# Nanobody design against a transglycosylase SLT domain

The target is a transglycosylase SLT domain-containing protein from a Chloroflexota bacterium.

Target sequence: MVLAEPRLREVLRAAGWPRSELDNAVTIAFHESRWNPRAINSDDPSGGSYGLFQINGWWKYFGEDEVGERFDPVLAVRPLYNARYALRIWRKSGWKPWSTKRFI

Starting nanobody, numbered sequentially along the chain: QVQLQESGGGLVQAGESLRLSCAASGGTLSGGASGWFRQAPGKEREFVASISSSGRTTYAMDFVKGRFTISRDNSKNTLYLQMNSLKPEDTAVYYCAAFLLVTEDGEEFFKPYWGQGTQVTVSS

This is the structural model for those sequences.
């Protein structure tokens, strides 16, 4: 089920996103998934893109070393899990992993 | 512009060994993760092995780990896959892949890159 914006903001706050970045995160998630936590783009043989932030499946293979936790694509359709993992990436690299940052 | 060039594929007999190489240009393999995937006839592309920026290795299955070894030579910016005790079921196109930090419009991004693939054929 696609999230409404107020519910998405609740998820982002619960995940620990800084208040200063909430508007940006809402915009990125819109352009990545249209706020659909079950969005999966599996046409990419590198591992696909998953959930609210369209996290690349490559994070399954190097996430523990790079951001302290392996990405689990099975959990990636859970809004809170996806938002938390996106925050781990964001804390390391900012919005660099998301080409949709051109909209913020 | 990042490019990945695979080499070392070919036709071998079961039980033989082969080493695949993947030379990178336009990007630094140690600055991200890289790895090997393969695609057998009639099957989807599947993960084989990867190596992280810090050198941590991951293998798809235990039996692959026992026969295949991934490594990276940072001085040559080259990724390797040593394949021992090859079996006919290892027949596939092998793809080098990397997830590297690049700069676009003054901003840094992690992006996936793929080689063109190299055919490995193992006859019985």
């Amino acid at each position: 089920m696609v999230l409404a914006e107020p519910r998405l903001r609740e998820v982002l706050r619960a995940a620990g996103w800084p208040r200063s970045e909430l508007d940006n995160a809402v915009t990125i998630a819109f352009h990545e998934s249209r706020w659909n936590p079950r969005a999966i783009n599996s046409d990419d043989p590198s591992g696909g893109s998953y959930g609210l932030f369209q996290i690349n499946g490559w994070w399954k293979y190097f996430g523990e070393d790079e951001v302290g936790e392996r990405f689990d694509p099975v959990l990636a359709v859970r809004p809170l899990y996806n938002a938390r993992y996106a925050l781990r990436i964001w804390r390391k690299s900012g919005w660099k992993p998301w080409s949709t940052k051109r909209f913020i | 512009q990042v490019q990945l060039q695979e080499s070392g594929g070919g036709l071998v007999q079961a039980g033989e060994s082969l080493r695949l190489s993947c030379a990178a240009s336009g990007g630094t393999l140690s600055g991200g993760a890289s790895g090997w995937f393969r695609q057998a006839p009639g099957k989807e592309r599947e993960f084989v092995a990867s190596i992280s920026s810090s050198g941590r290795t991951t293998y798809a299955m235990d039996f692959v780990k026992g026969r295949f070894t991934i490594s990276r030579d940072n001085s040559k910016n080259t990724l390797y896959l040593q394949m021992n005790s090859l079996k006919p079921e290892d027949t596939a196109v092998y793809y080098c892949a990397a997830f590297l930090l690049v700069t676009e419009d003054g901003e840094e991004f992690f992006k996936p890159y793929w080689g063109q693939g190299t055919q490995v054929t193992v006859s019985s």

Structures and outcomes alike are computed: a prediction, not an assay, decides how each candidate ranks.

## CDR2 and the acidic helix

The first candidate changes R to Y at position 56 of the starting nanobody, the initial template. This CDR2 arginine rests against target E64 and D65 and forms a salt bridge with E64. The ranking is essentially unchanged, and the template stays. The tyrosine finds no lasting contact, so the salt bridge seems dispensable in this setting.

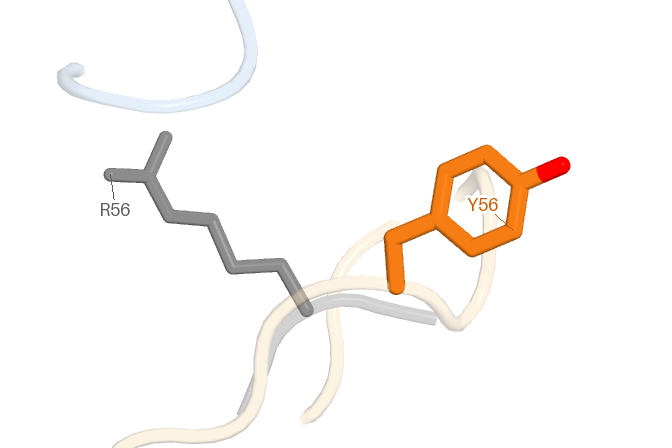
R to Y at position 56, with the old binder overlaid on the new pose, the old side chain gray and the new orange; target residues, blue in close-ups, are too distant to draw here. Only one of the repeated predictions is pictured each time, with dashes for its possible hydrogen bonds; a bond that most other predictions lack is treated as absent in the text.

The next candidate combines G to S at position 35, S to A at 52 and R to K at 56. Binder G35, in CDR1, grazes target W58, S52 touches target F62 and hydrogen-bonds to D65, and R56 pairs with target E64. It ranks lower and is dropped. No reliable bound arrangement emerges, so the contacts cannot say which change is responsible.

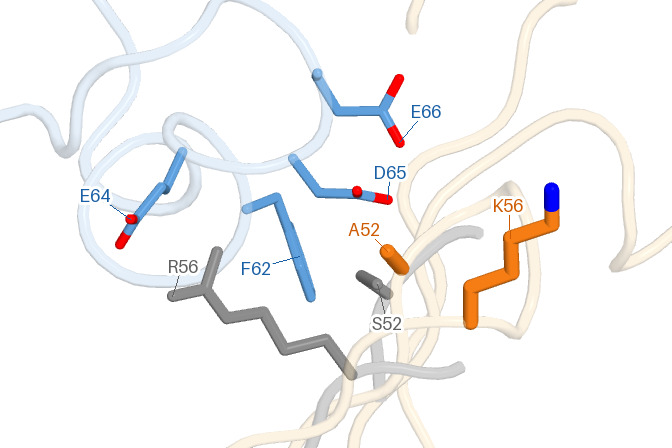
S to A at position 52 and R to K at 56, with target F62, E64, D65 and E66.

Another makes S to F at position 52, beside target F62 and D65, with E to L at 107 and F to I at 109. In CDR3, E107 forms a salt bridge with target K101, and F109 lies against target S99. The predicted effect is negative. The binder's placement is again uncertain, leaving the cause unresolved.

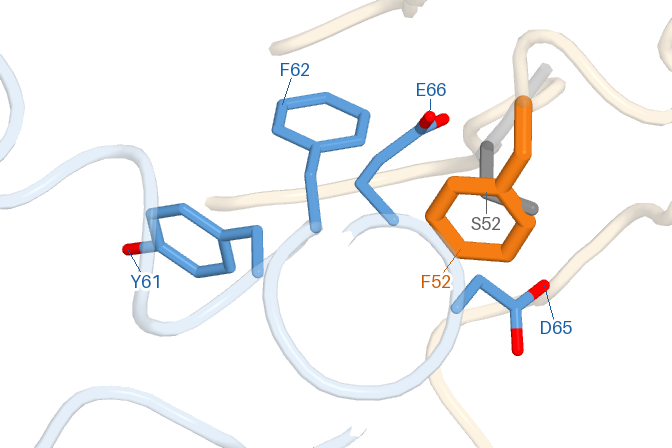
S to F at position 52, with target Y61, F62, D65 and E66.

## The three CDRs around target W58 and E66

Three changes come together: A to P at position 33, S to T at 52 and P to Y at 112. Binder A33 contacts target W58 and F62, S52 meets target F62 and D65, and P112 in CDR3 only brushes target S46 and W58. The candidate ranks far higher and becomes the template.

Binder Y112 hydrogen-bonds to target D44 and lies against D44, S46 and N56, while nearby binder F110 gains a backbone-to-backbone hydrogen bond with target K96. P33 now touches target F62 and E66, and T52 touches target D65 and E66. The tyrosine plausibly covers surface that proline cannot reach, though this candidate cannot divide the credit.

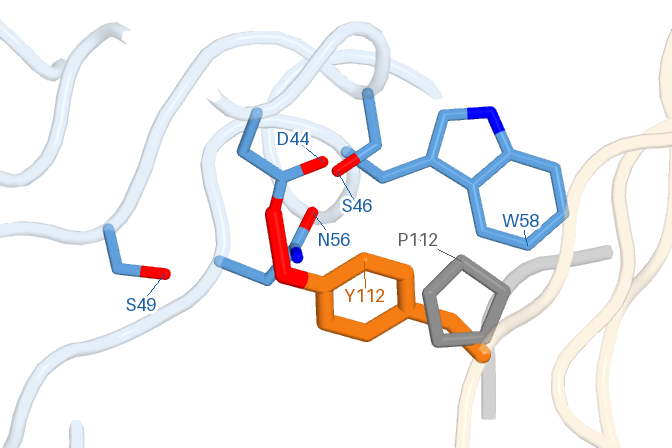
P to Y at position 112, with target D44, S46, S49, N56 and W58.

The following candidate has P to V at position 33, S to Q at 53 and Y to V at 112. P33 and Y112 hold the contacts just described, and binder S53 hydrogen-bonds to target E66 through both backbone and side chain. The combination is expected to reduce affinity sharply. V33 still reaches target F62, but Q53 and V112 only skim the target, and binder F110 loses its backbone bond. Several losses probably add up.

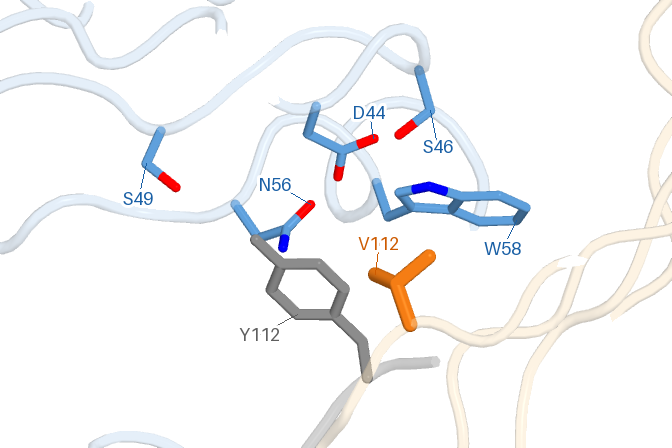
Y to V at position 112, with target D44, S46, S49, N56 and W58.

E to D at position 107 shortens a CDR3 side chain that now only grazes target K101. The predicted effect is neutral, and the change is not kept. The aspartate does form a salt bridge with K101, but a charge pair that competes with water may be worth little.

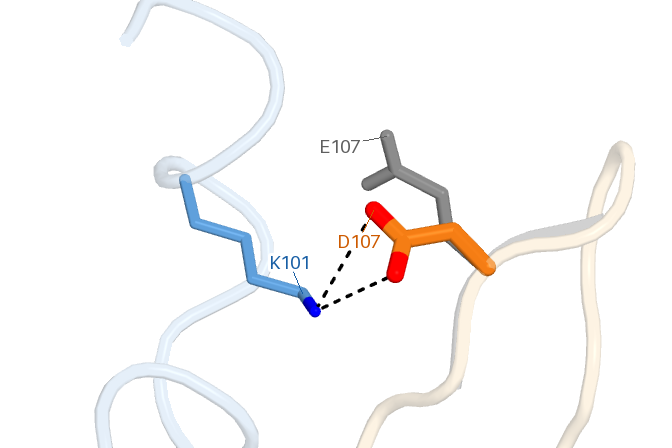
E to D at position 107, with target K101.

S to K at position 53 replaces the serine bonded to target E66 with a long, positive side chain. This candidate ranks lower. The lysine hardly meets E66 despite their opposite charges, and binder T52 loses contact with that glutamate too. Its length, or repulsion from nearby target K92, may be the difficulty.

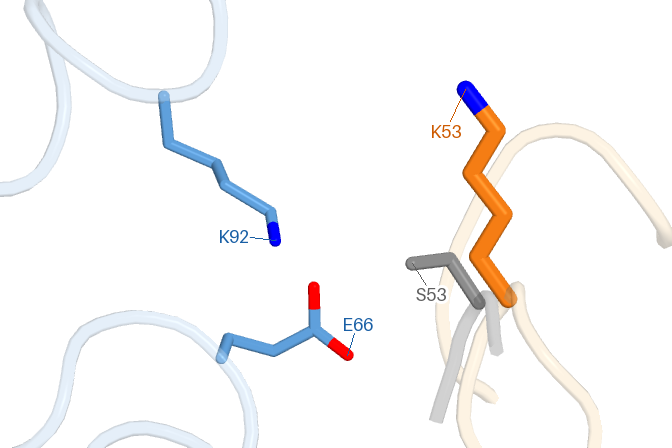
S to K at position 53, with target E66 and K92.

In CDR3, F to R at position 99 replaces a ring that sits against target N56, W58 and F62. The change is expected to enhance affinity and enters the template. Of those contacts, the arginine keeps only W58. Around it, binder P33 gains target W58, F37 moves to target F62, and Y112 gains a hydrogen bond to target W59. A flexible side chain that can still lie along a tryptophan may let its neighbours settle better.

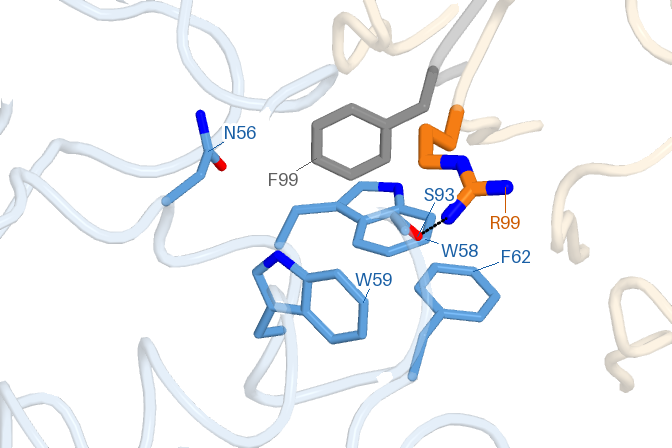
F to R at position 99, with target N56, W58, W59, F62 and S93.

Next come S to R at position 34, T to W at 52 and S to D at 53. Binder S34 lightly touches target F62, T52 rests on target D65, and S53 bonds to target E66. The predicted effect is strongly negative. R34 and W52 reach nothing new and D53 loses contact, although binder R99 gains a salt bridge with E66. Repulsion between the aspartate and the acidic helix is one possible cause, and added bulk is another.

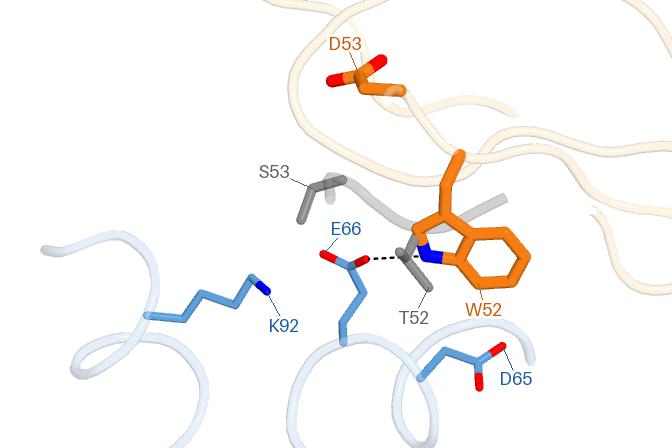
T to W at position 52 and S to D at 53, with target D65, E66 and K92.

S to V at position 53 removes the hydroxyl that bonds to target E66. The candidate ranks level with the template, which keeps its serine. Valine makes no stable contact, while binder R99 pairs with E66 and may compensate. Since valine is tolerated and lysine is not, lost hydrogen bonds alone seem insufficient to explain the lysine result.

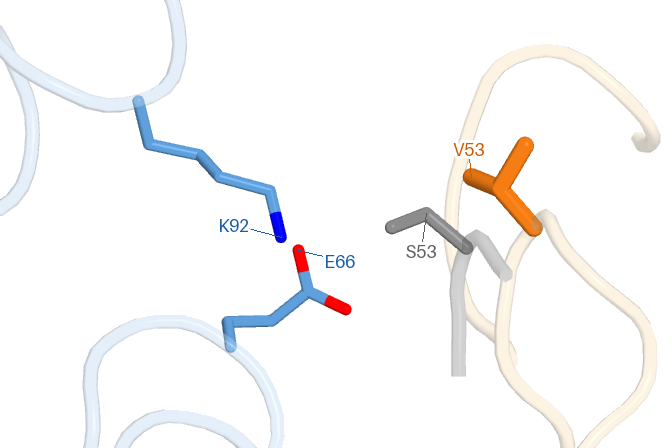
S to V at position 53, with target E66 and K92.

## CDR3 along target W58 and the K96 loop

A to I at position 98 enlarges a residue in marginal contact with target W58. It is expected to reduce affinity. The isoleucine's contact is just as marginal, while binder F109 loses its packing against target K101 and Y112 its packing against target W59. The branched side chain may push CDR3 out of position.

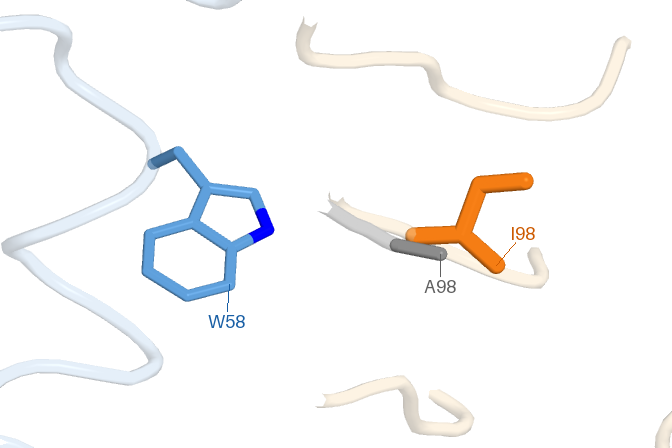
A to I at position 98, with target W58.

Y to P at position 112 restores the starting residue where the tyrosine lies against target N56, W58 and W59 and hydrogen-bonds to W59. The candidate ranks far lower. Proline holds no steady contact, binder F110 leaves target P97, and W114 loses a hydrogen bond to the backbone of target S46. This isolated change marks Y112 as a major contributor, probably through both its own packing and its support of the loop.

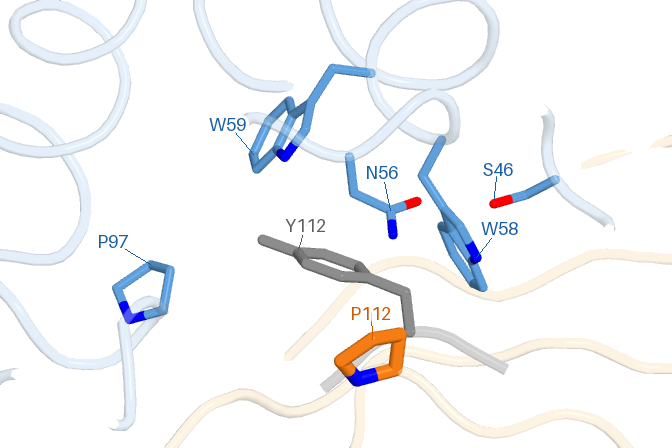
Y to P at position 112, with target S46, N56, W58, W59 and P97.

A further candidate carries R to Y at position 56, E to K at 108 and F to D at 110. Binder R56 now forms a salt bridge with target D65, E108 forms one with target K96, and F110 covers target S93, K96 and P97. The predicted effect is negative. The backbone bonds at 108 and 110 survive, but both salt bridges and the S93 contact disappear. Side chains therefore seem to matter here, although no single change can be blamed.

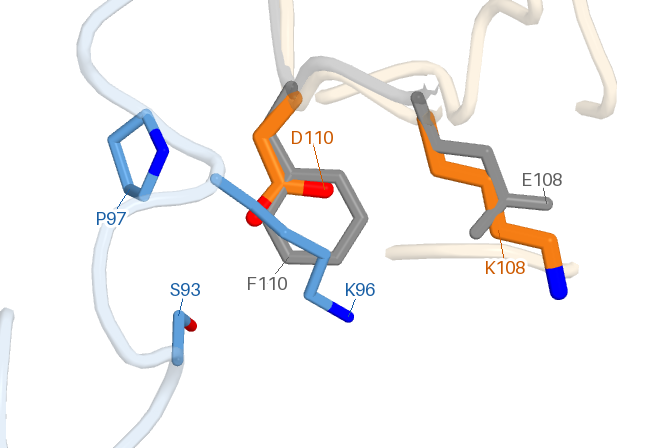
F to D at position 110 and E to K at 108, with target S93, K96 and P97.

## The helix face at target F62, D65 and E66

R to N at position 56 acts alone on the arginine that engages both the charge and the backbone of target D65. It ranks lower. The asparagine has no lasting contact, and packing by binder F37, R99 and Y112 on the target's aromatic residues is reduced. Tyrosine at 56 is neutral in the starting design, so the cost may depend on the template or on this wider shift.

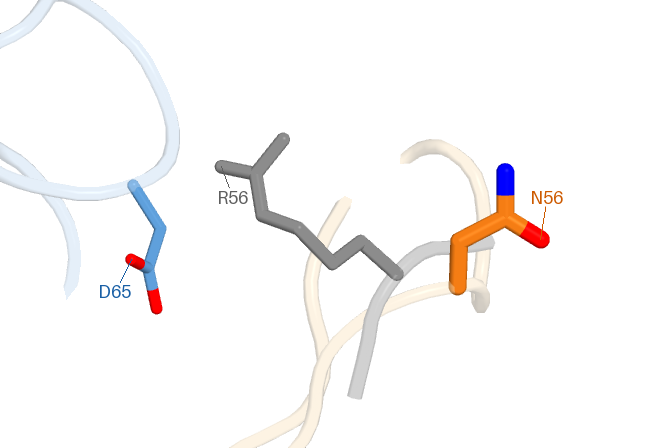
R to N at position 56, with target D65.

G to A at position 35 adds a methyl group where CDR1 just reaches target F62. Affinity is expected to fall. The alanine sits against F62, but binder T52 loses its packing and R56 its salt bridge with target D65. Even a methyl may act as a wedge here.

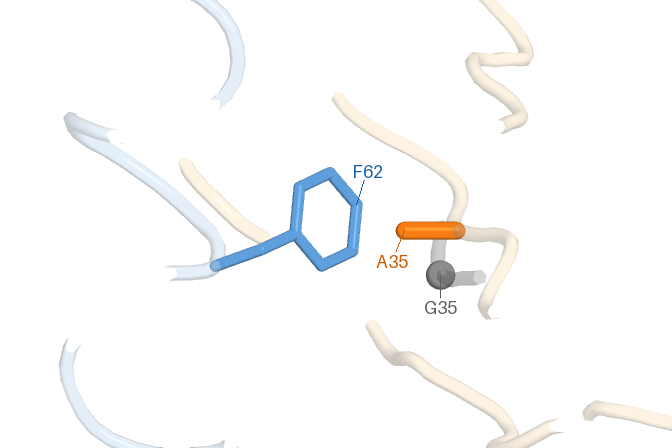
G to A at position 35, with target F62.

At the base of CDR3, A to W at position 97 replaces a small residue resting on target F62. The candidate ranks below the template. The tryptophan reaches target W58 as well as F62, but binder P33 loses target W58 and E66, and F37 loses target F62. The large ring appears to gain contact at its neighbours' expense.

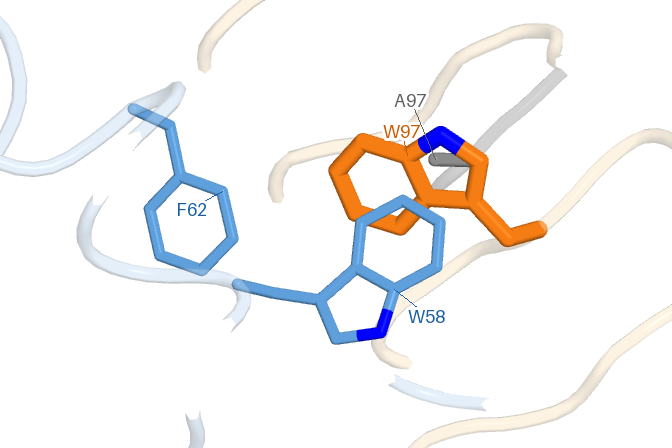
A to W at position 97, with target W58 and F62.

P to T at position 33 replaces the CDR1 proline that touches target W58, F62 and E66. Its predicted effect is negative. Threonine keeps those partners and adds hydrogen bonds to E66, so the contacts do not explain the result. Proline's rigidity may help shape the loop.

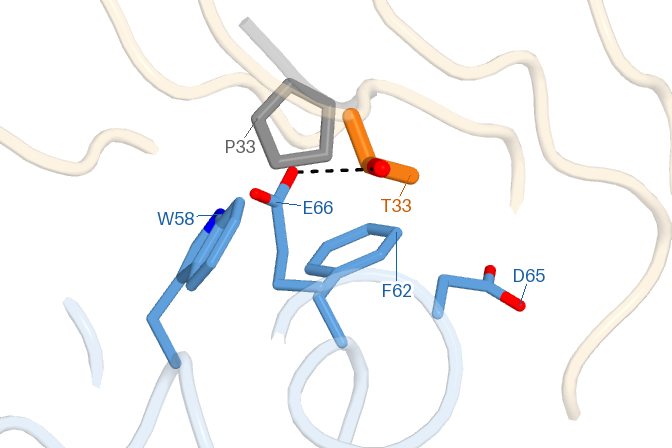
P to T at position 33, with target W58, F62, D65 and E66.

## The CDR2 and CDR3 flanks

T to S at position 52 is combined with F to L at 109 and Y to G at 112. Binder T52 touches target D65, F109 spans target W98, S99 and K101, and Y112 covers target N56, W58 and W59. A large loss of affinity is expected. S52 finds target F62 and E66, but L109 retains only S99 and G112 has no steady partner. Losing the tyrosine could account for much of this, given the result with proline alone.

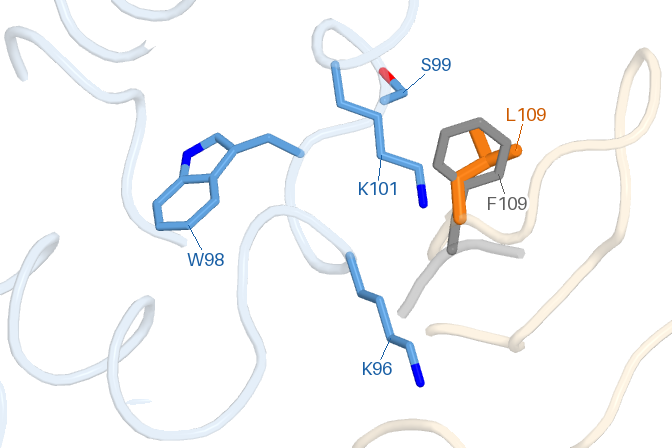
F to L at position 109, with target K96, W98, S99 and K101.

T to I at position 58 alters a CDR2 residue that only brushes target D65. The candidate ranks higher and becomes the template. The isoleucine settles against D65, and binder S53 gains a hydrogen bond to target K92. Meanwhile, binder T52 and R56 give up their packing and salt bridge with D65, and Y112 its hydrogen bond to target W59. Nonpolar contact with the aspartate's carbon atoms, together with the new bond, may outweigh these losses.

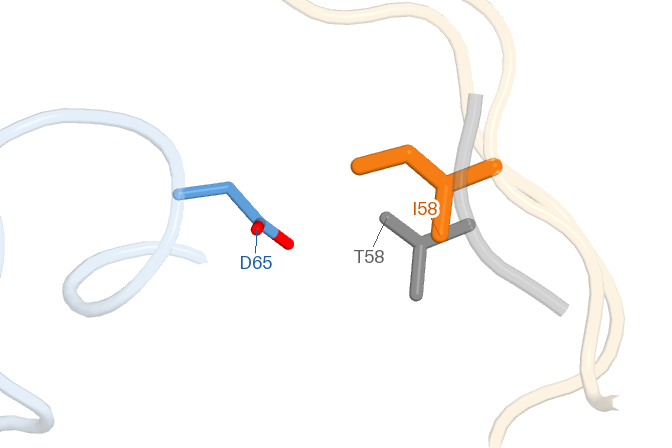
T to I at position 58, with target D65.

## The whole interface

This template is the best design overall, ranking far above the start with a confidently predicted interface. It carries A to P at position 33, S to T at 52, T to I at 58, F to R at 99 and P to Y at 112.

Final sequence: QVQLQESGGGLVQAGESLRLSCAASGGTLSGGPSGWFRQAPGKEREFVASITSSGRTIYAMDFVKGRFTISRDNSKNTLYLQMNSLKPEDTAVYYCAARLLVTEDGEEFFKYYWGQGTQVTVSS

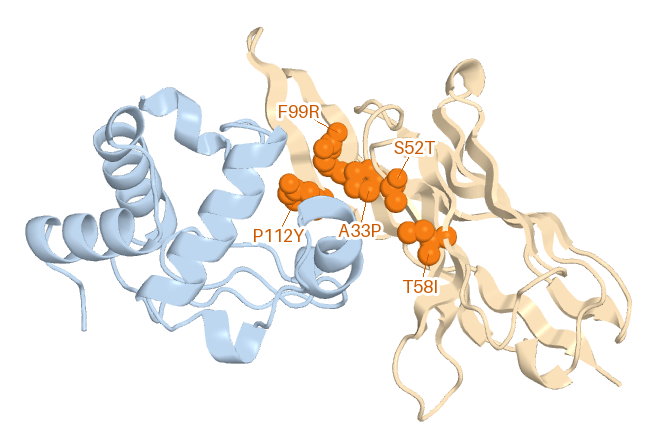
The final complex, with the target pale blue, the binder pale orange and side chains that differ from the start as orange spheres.

The predictions most clearly favor tyrosine at binder position 112, lying across target N56, W58 and W59. Every candidate that replaces it ranks far lower. Around target W58 and F62, they favor a rigid proline at binder position 33, arginine over phenylalanine at 99, and small residues at 35, 97 and 98. Binder framework residues F37 and W114 add aromatic contacts around target Y61, though neither is varied.

On one flank, binder E108, F109 and F110 meet the target between S93 and K101, supplying an acidic partner for K96, aromatic packing and backbone hydrogen bonds. The case for keeping them rests on combined changes only. On the other flank, the predictions favor isoleucine at binder position 58 against target D65, a small residue at 53 near target E66, and arginine over asparagine at 56.

They argue against shrinking binder position 112, adding bulk at 35, 97 or 98, and placing lysine, or possibly aspartate, at 53. An extra hydrogen bond or salt bridge is not enough to raise predicted affinity, and a new contact is best avoided when it displaces its neighbours.